Interviewer: The target is a NUDIX domain-containing protein from a Bacteroidota bacterium.

Target sequence: MTMQSTLTQQQIRPIALCIFRKGASILVAEGYDPYKQEAYYRPPGGSMAFGEYSWETVRREIREELGEEIKNLTFLGPAEYVFQHEGEAGHEIVFIFEGELANKKAYQAETLEGSGAASGSFRAVWKPIADFRRKKARLYPEGLLDYLA

Starting minibinder: SEAVMERFERYLKELQAAIQALGRKDPAAPARFQRLVGEVASDPELYAVAKEELSRYIEELKAKGSGHDYMHARIVLKYIYDQLEKAAQ

Predicted starting complex, target first:
Amino acid sequence: MTMQSTLTQQQIRPIALCIFRKGASILVAEGYDPYKQEAYYRPPGGSMAFGEYSWETVRREIREELGEEIKNLTFLGPAEYVFQHEGEAGHEIVFIFEGELANKKAYQAETLEGSGAASGSFRAVWKPIADFRRKKARLYPEGLLDYLA
Amino acid sequence: SEAVMERFERYLKELQAAIQALGRKDPAAPARFQRLVGEVASDPELYAVAKEELSRYIEELKAKGSGHDYMHARIVLKYIYDQLEKAAQ
């Protein structure tokens, strides 16, 4: 009998995220941390499944979360994200992509409605990159800003 | 029971939505969240199901890993769990 460790697994998780630009803004999912009482923001995407290349992950996640298709998908590079929250540790290796939403109406809406398997409904918003550089809003992962000229 | 489980699932969706509304500064969200917590915590059968199911969901999310999305989902569930416990005392 093969058991994964009986402990909660501390794993390095491969994640793929996609940057969608609208002028000086990017599309980010809104979250709220009720312990820190802080909003936080993250480009859409998610965990890689076993057997997926990261570009497949980002296409699948954008379909699942937003119901959207991607054009002109380009790999930008990796980021690392090591964090702790409420006594739990996390460690991600993040494959960062850039692309275009095929549906132009998505660029005309102020917000998009999304659905995540773990978190349920969420809202994605076009948010100015300057808000993150000025630290008026929290963007995850932190290294993501290095890819946003 | 199945009926109590269905009631809990409805409450969980509303509690999660209220937490999102807190992030959006909806002025009604704090009172809505506390009302929902109170209703679950004050019903012994519903409270017992809530604690059991929240614990199960948290463990399921832990098994999926420590990615940011799964951790934040667990943190919201843990917050709900902690708030229910506090209200039930």

Designer: All structures and binding outcomes here are computed predictions, and none comes from a measurement.

Interviewer: What does the first step, Gly23Ala, Gly67Leu and Lys78Glu, do to the binder?

Designer: Predicted binding is reduced, so the starting design remains the parent sequence. The binder adopts a different pose, with Leu67 against target Ile15, Arg42 and Gly45, whereas the loop glycine makes little contact. Ala23 meets target Tyr32, and Glu78 puts a negative charge near target Glu88. Either loop bulk or repulsion could be responsible.

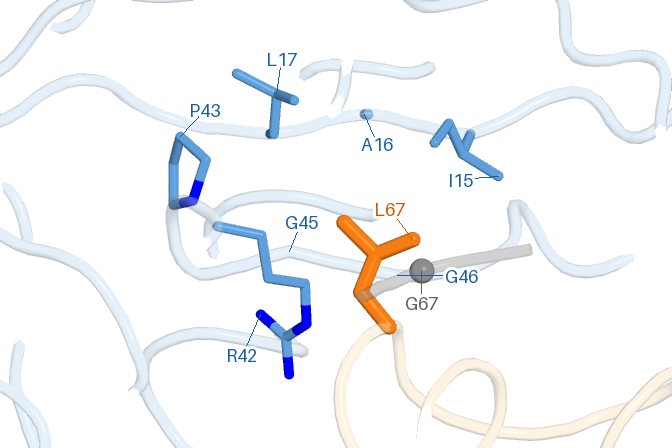
Gly67Leu near target Ile15, Arg42 and Gly45, with the old binder laid onto the new pose, the old residue gray, the new orange and the target blue. Throughout, dashed lines are the polar contacts of just the one model drawn; a bond that most other predictions lack is treated as absent in the text.

Interviewer: What about Ile19Leu with His68Gln?

Designer: The pair is predicted to be tolerated, but is not kept. In helix 4, Gln68 preserves histidine's hydrogen bond to target Arg42 and its packing against target Tyr81, Phe83 and Tyr140, though not Tyr40. In helix 1, residue 19 switches from target Pro34 to Tyr32.

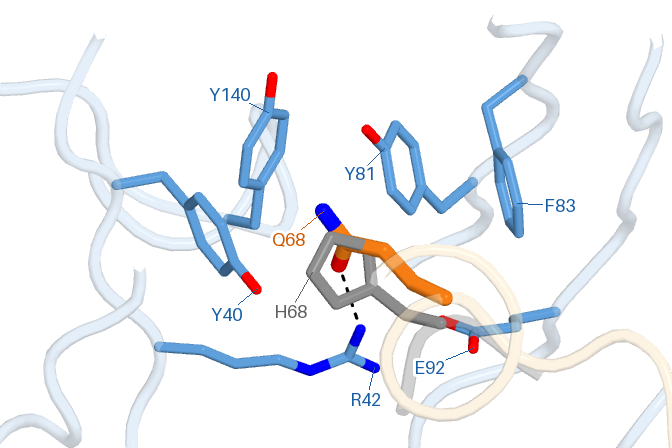
His68Gln among target Tyr40, Arg42, Tyr81, Phe83 and Tyr140.

Interviewer: And Arg35Ala, Ser66Leu and His72Lys?

Designer: Predicted binding is improved, and all three enter the parent sequence. Lys72 in helix 4 gives up histidine's hydrogen bond to target Tyr40 but forms a salt bridge with target Asp33, which may outweigh having target Lys36 nearby. Loop residue 66 trades a hydrogen bond to the target's Gln11 backbone for packing against its Gln9. Binder position 35 makes no lasting contact either way.

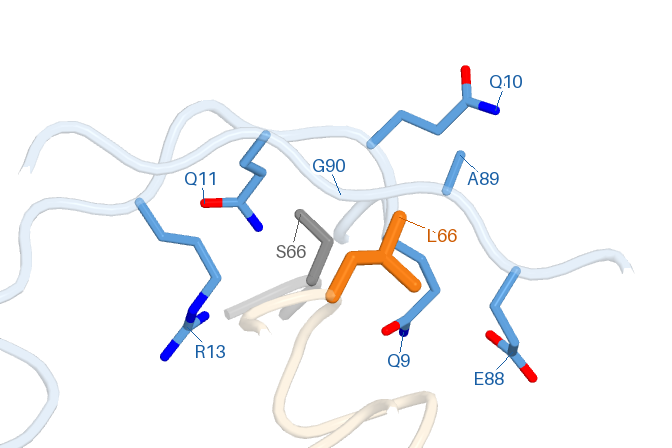
Ser66Leu beside target Gln9, Gln11 and Ala89.

Interviewer: How do Gly67Leu and His68Glu fare on that parent sequence?

Designer: They are predicted to be very damaging, and are dropped. Glu68 hydrogen-bonds to target Tyr81 but loses target Tyr40 and Arg42, while Leu67 presses against target Arg13, Ile15 and Glu92. The binder's Lys72 salt bridge also disappears. Placing a carboxylate among aromatic rings is probably costly, though the leucine may share the blame.

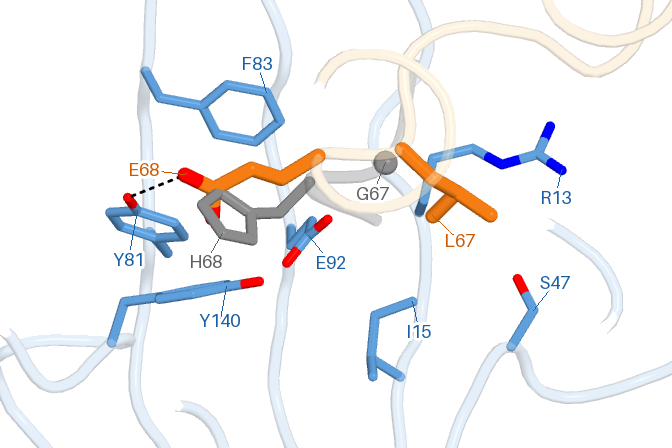
His68Glu and Gly67Leu with target Arg13, Ile15, Tyr81, Phe83 and Glu92.

Interviewer: What happens with Gly65Ala and Tyr79Lys?

Designer: Predicted binding is greatly reduced, so neither stays. In the parent sequence, Tyr79 of helix 4 lies against target Pro34 and Tyr35, and loop Gly65 only grazes target Arg13. The variant cannot be placed reliably, so there are no new contacts to explain the result.

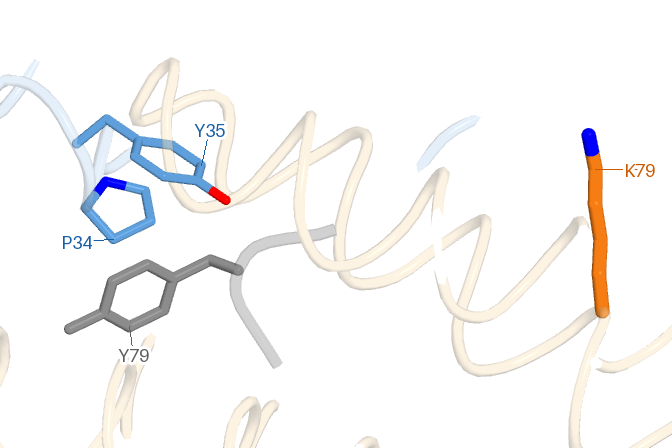
Tyr79Lys near target Pro34 and Tyr35, with the variant laid onto the earlier pose.

Interviewer: And Ala73Val with Tyr79Asn?

Designer: This step is predicted to be very harmful and is discarded. The contacts say little about why: Val73 still meets target Ala118, and Asn79 still meets target Pro34 and Tyr35. Perhaps a small amide cannot replace a broad ring, or valine suits helix 4 less well than alanine.

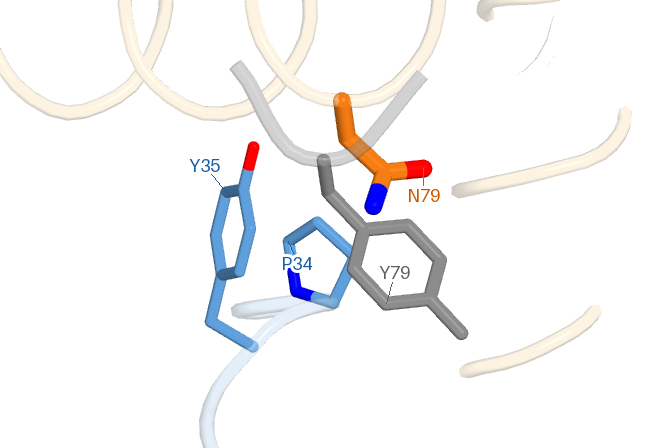
Tyr79Asn beside target Pro34 and Tyr35.

Interviewer: What do Leu66Asn and Lys72Met do?

Designer: They are predicted to be advantageous, and both join the parent sequence. Residue 66 exchanges packing against target Gln9 for a hydrogen bond to the target's Ala89 backbone. Met72 rests against target Asp33 and Tyr40, losing the salt bridge but also the like-charge pairing with target Lys36. Either change could account for the gain.

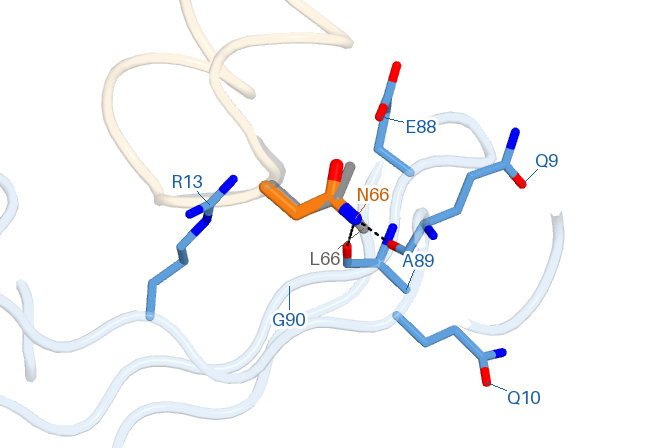
Leu66Asn with target Gln9, Arg13, Ala89 and Gly90.

Interviewer: How about Tyr70Leu and Tyr79Ile?

Designer: Predicted binding is sharply reduced, and the parent sequence stands. Residue 70 loses target Ala118, and residue 79 keeps target Tyr35 but loses Pro34. The binder shifts, pulling its Ile75 off target Tyr35 and His85. One or both rings may help seat helix 4.

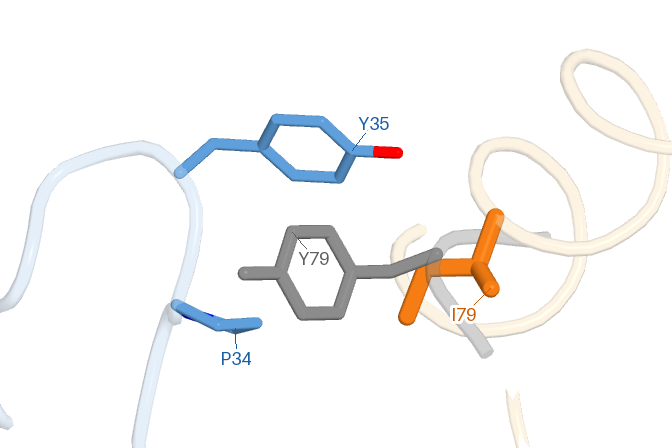
Tyr79Ile next to target Pro34 and Tyr35.

Interviewer: What follows from Glu59Arg, His68Ala and Tyr79Lys?

Designer: The set is predicted to be highly damaging and is left behind. Ala68 still touches target Tyr81 and Phe83 but no longer reaches Tyr40, Arg42 or Tyr140, probably leaving that pocket underfilled. Lys79 keeps target Pro34 but loses Tyr35. Binder position 59, in helix 3, stays clear of the interface.

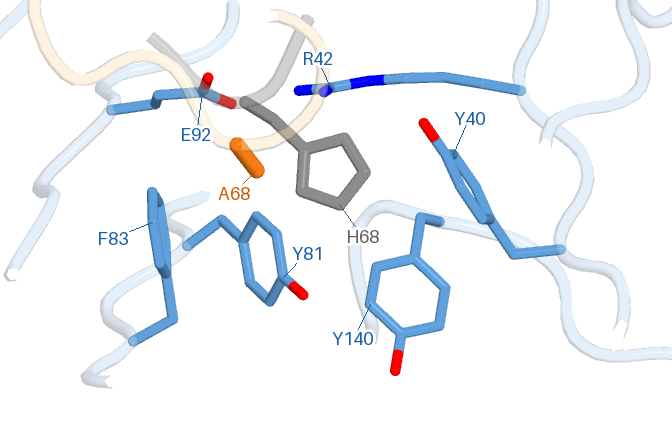
His68Ala among target Tyr40, Arg42, Tyr81, Phe83 and Tyr140.

Interviewer: And Gly23Met, Lys64Arg and Tyr70Leu?

Designer: Predicted binding is reduced, so none is kept. Met23 in helix 1 adds packing along target Glu30 to Tyr32 and Ala39, and Leu70 retains target Ala118. However, binder residue 64 loses its backbone hydrogen bond to target Arg13, and binder Asn66 loses its bond to target Ala89. Those losses may outweigh the added surface.

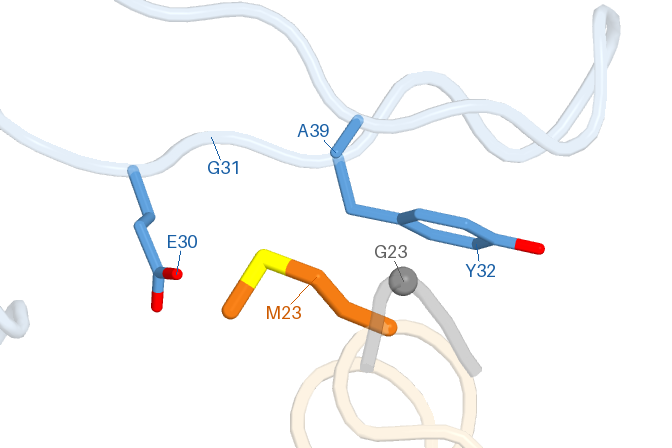
Gly23Met with target Glu30, Gly31, Tyr32 and Ala39.

Interviewer: What about Ile19Thr with Tyr79Asn?

Designer: They are predicted to be severely harmful and are dropped. In the parent sequence, Ile19 covers target Tyr32, and Tyr79 covers target Pro34 and Tyr35. Smaller polar residues plausibly suit that patch poorly, but the variant's pose is too uncertain to show it.

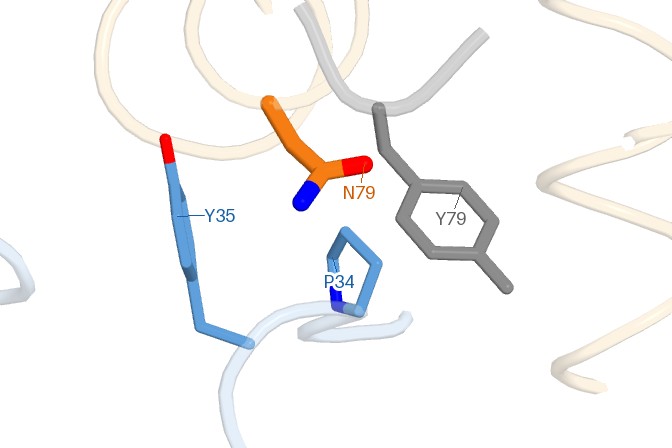
Tyr79Asn with target Pro34 and Tyr35.

Interviewer: How do Tyr70Asn, Ile75Val and Tyr79Lys turn out?

Designer: Predicted binding is reduced, leaving the parent sequence in place. All three helix 4 positions shed contacts: Asn70 loses target Ala118, Val75 loses target His85, Glu86 and Glu88, and Lys79 loses target Tyr35. The pose shifts, and new hydrogen bonds to the target backbone at Gln37 and Ala39 may partly compensate.

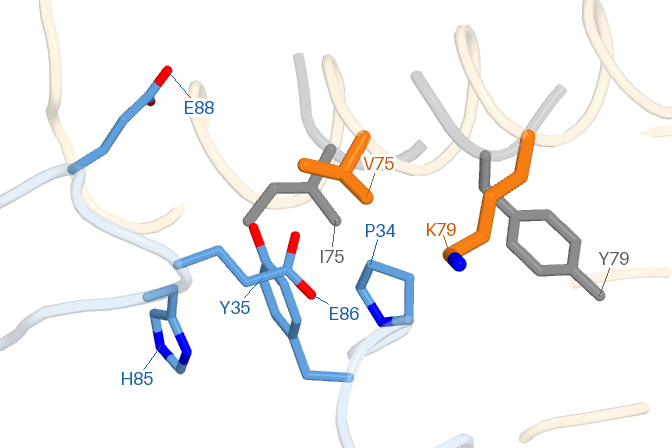
Ile75Val and Tyr79Lys near target Pro34, Tyr35, His85, Glu86 and Glu88.

Interviewer: And Tyr70Phe with Asp82Asn?

Designer: Predicted binding is essentially unchanged, and the pair is not adopted. Phe70 keeps target Ala118 and adds Ala117, while Asn82 hydrogen-bonds to target Tyr35 as aspartate does. Neither the hydroxyl at 70 nor the charge at 82 seems essential.

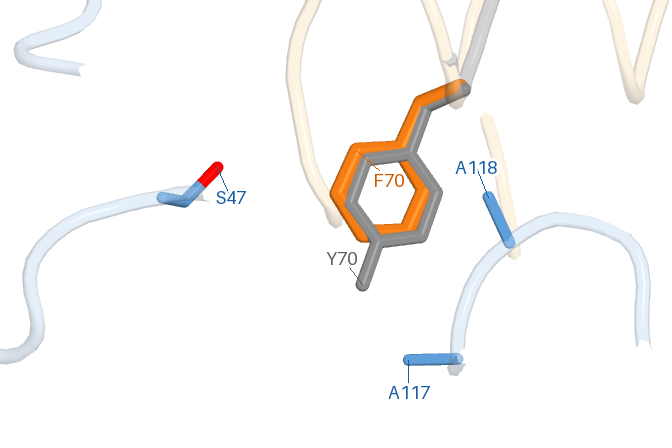
Tyr70Phe beside target Ser47, Ala117 and Ala118.

Interviewer: What comes of Arg74Lys and Ile75Ala?

Designer: They are predicted to be harmless, though the parent sequence stays as it is. Lys74 preserves the salt bridge to target Glu88, suggesting either positive side chain serves. Ala75 keeps only target Tyr35, so isoleucine's reach to target His85, Glu86 and Glu88 appears dispensable here.

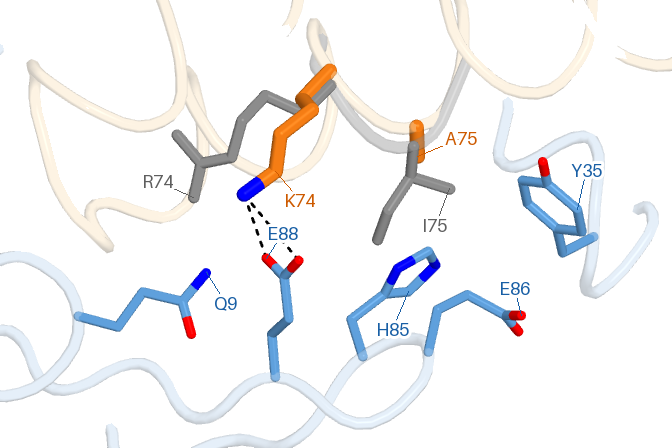
Ile75Ala and Arg74Lys with target Tyr35, His85, Glu86 and Glu88.

Interviewer: How about Leu61Trp, Lys64His and Tyr79Val?

Designer: Predicted binding is strongly reduced, and all three are discarded. The binder shifts, and Val79 loses hold of target Pro34 and Tyr35. In helix 3, His64 lacks the backbone hydrogen bond to target Arg13, and Trp61 finds no stable partner. The missing ring is a likely contributor, though it is not isolated.

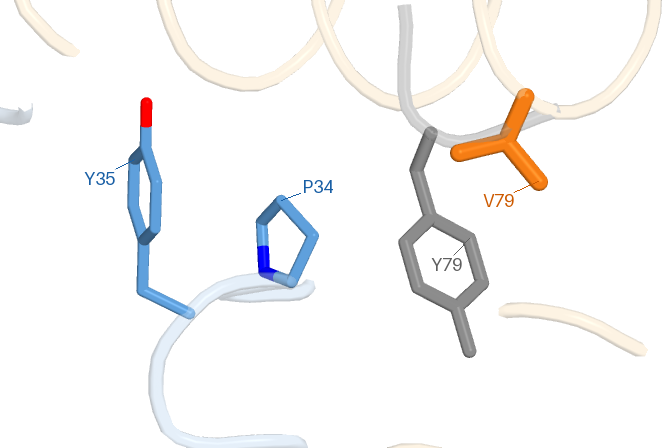
Tyr79Val with target Pro34 and Tyr35.

Interviewer: What do Val37Ile and His68Phe do?

Designer: This step is predicted to be helpful and gives the new parent sequence. Phe68 meets the same target residues as histidine: Tyr40, Arg42, Tyr81, Phe83 and Tyr140. Binder Asp69 also gains a salt bridge to target Arg42. A larger, less polar ring probably suits this aromatic pocket, although Ile37, away from the target in helix 2, could contribute indirectly.

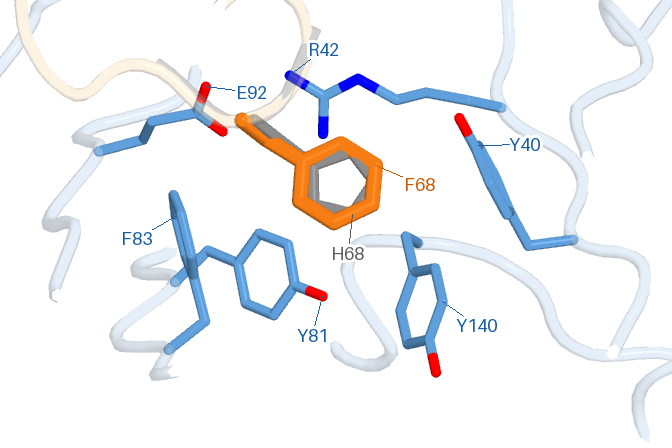
His68Phe among target Tyr40, Arg42, Tyr81, Phe83 and Tyr140.

Interviewer: And Asn66Lys, Phe68Tyr and the binder's Tyr81Trp?

Designer: They are predicted to be damaging and are not kept. In the parent sequence, Asn66 now hydrogen-bonds to target Arg13 and the target backbone at Gln9, Gln11 and Ala89. Lys66 merely leans on target Gln9 and Arg13. That loss seems the likeliest cause, since Tyr68 keeps the pocket contacts and Trp81 stays off the target, but the added hydroxyl could also matter.

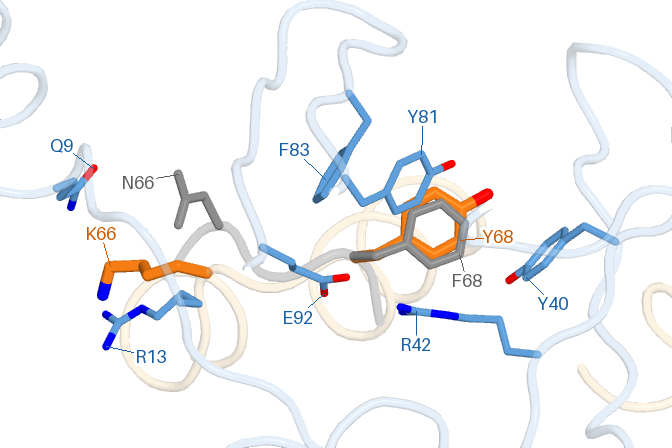
Phe68Tyr and Asn66Lys with target Gln9, Arg13, Tyr40, Arg42 and Phe83.

Interviewer: What about Leu22Met with Ser55Ile?

Designer: Predicted binding is about unchanged, so the parent sequence stands. Met22 lies against target Tyr32 as leucine does, suggesting either hydrophobic side chain fits. Binder position 55, in helix 3, has no persistent target contact before or after.

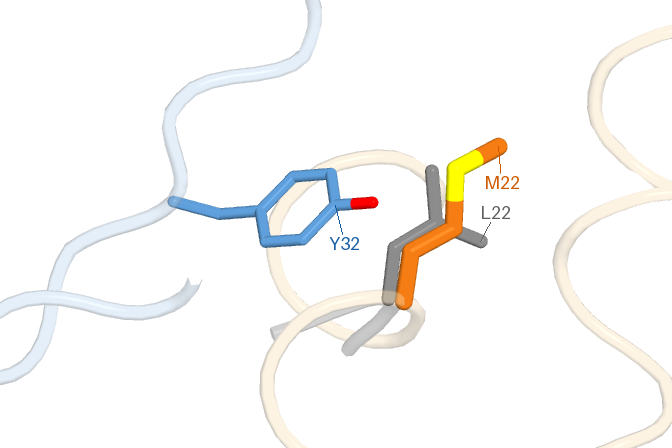
Leu22Met beside target Tyr32.

Interviewer: Which design is best overall?

Designer: The one carrying Arg35Ala, Val37Ile, Ser66Asn, His68Phe and His72Met relative to the start. Its predicted binding is greatly improved, and its interface is modelled with confidence.

Final sequence: SEAVMERFERYLKELQAAIQALGRKDPAAPARFQALIGEVASDPELYAVAKEELSRYIEELKAKGNGFDYMMARIVLKYIYDQLEKAAQ

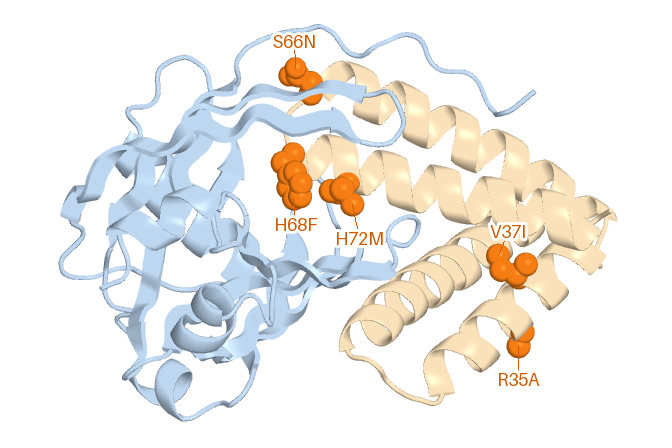
The whole final complex, with the target pale blue, the binder pale orange and side chains that differ from the start as orange spheres.

Interviewer: What does this target want from a binder?

Designer: The predictions favor an interface carried by helix 4 and the loop before it, although the changes come in groups, so individual roles are inferred. They favor phenylalanine at 68 in the target's aromatic pocket, and tyrosine at 79 against target Pro34 and Tyr35. Asparagine suits 66, where it bonds to the target backbone, and methionine suits 72, against target Asp33 and Tyr40.

Around these, the favored design pairs its Asp69 with target Arg42, a positive residue at 74 with target Glu88, and a hydrogen-bonding residue at 82 with target Tyr35. Hydrophobic side chains at 19 and 22 cover target Tyr32, binder Met71 covers target Phe83 and His85, and a ring at 70 rests on target Ala118.

The predictions argue most consistently against replacing binder Tyr79: every step with lysine, asparagine, isoleucine or valine there fares worse. They also disfavor combinations that put alanine or glutamate at 68, leucine in place of Gly67, lysine at 66, or a non-aromatic residue at 70.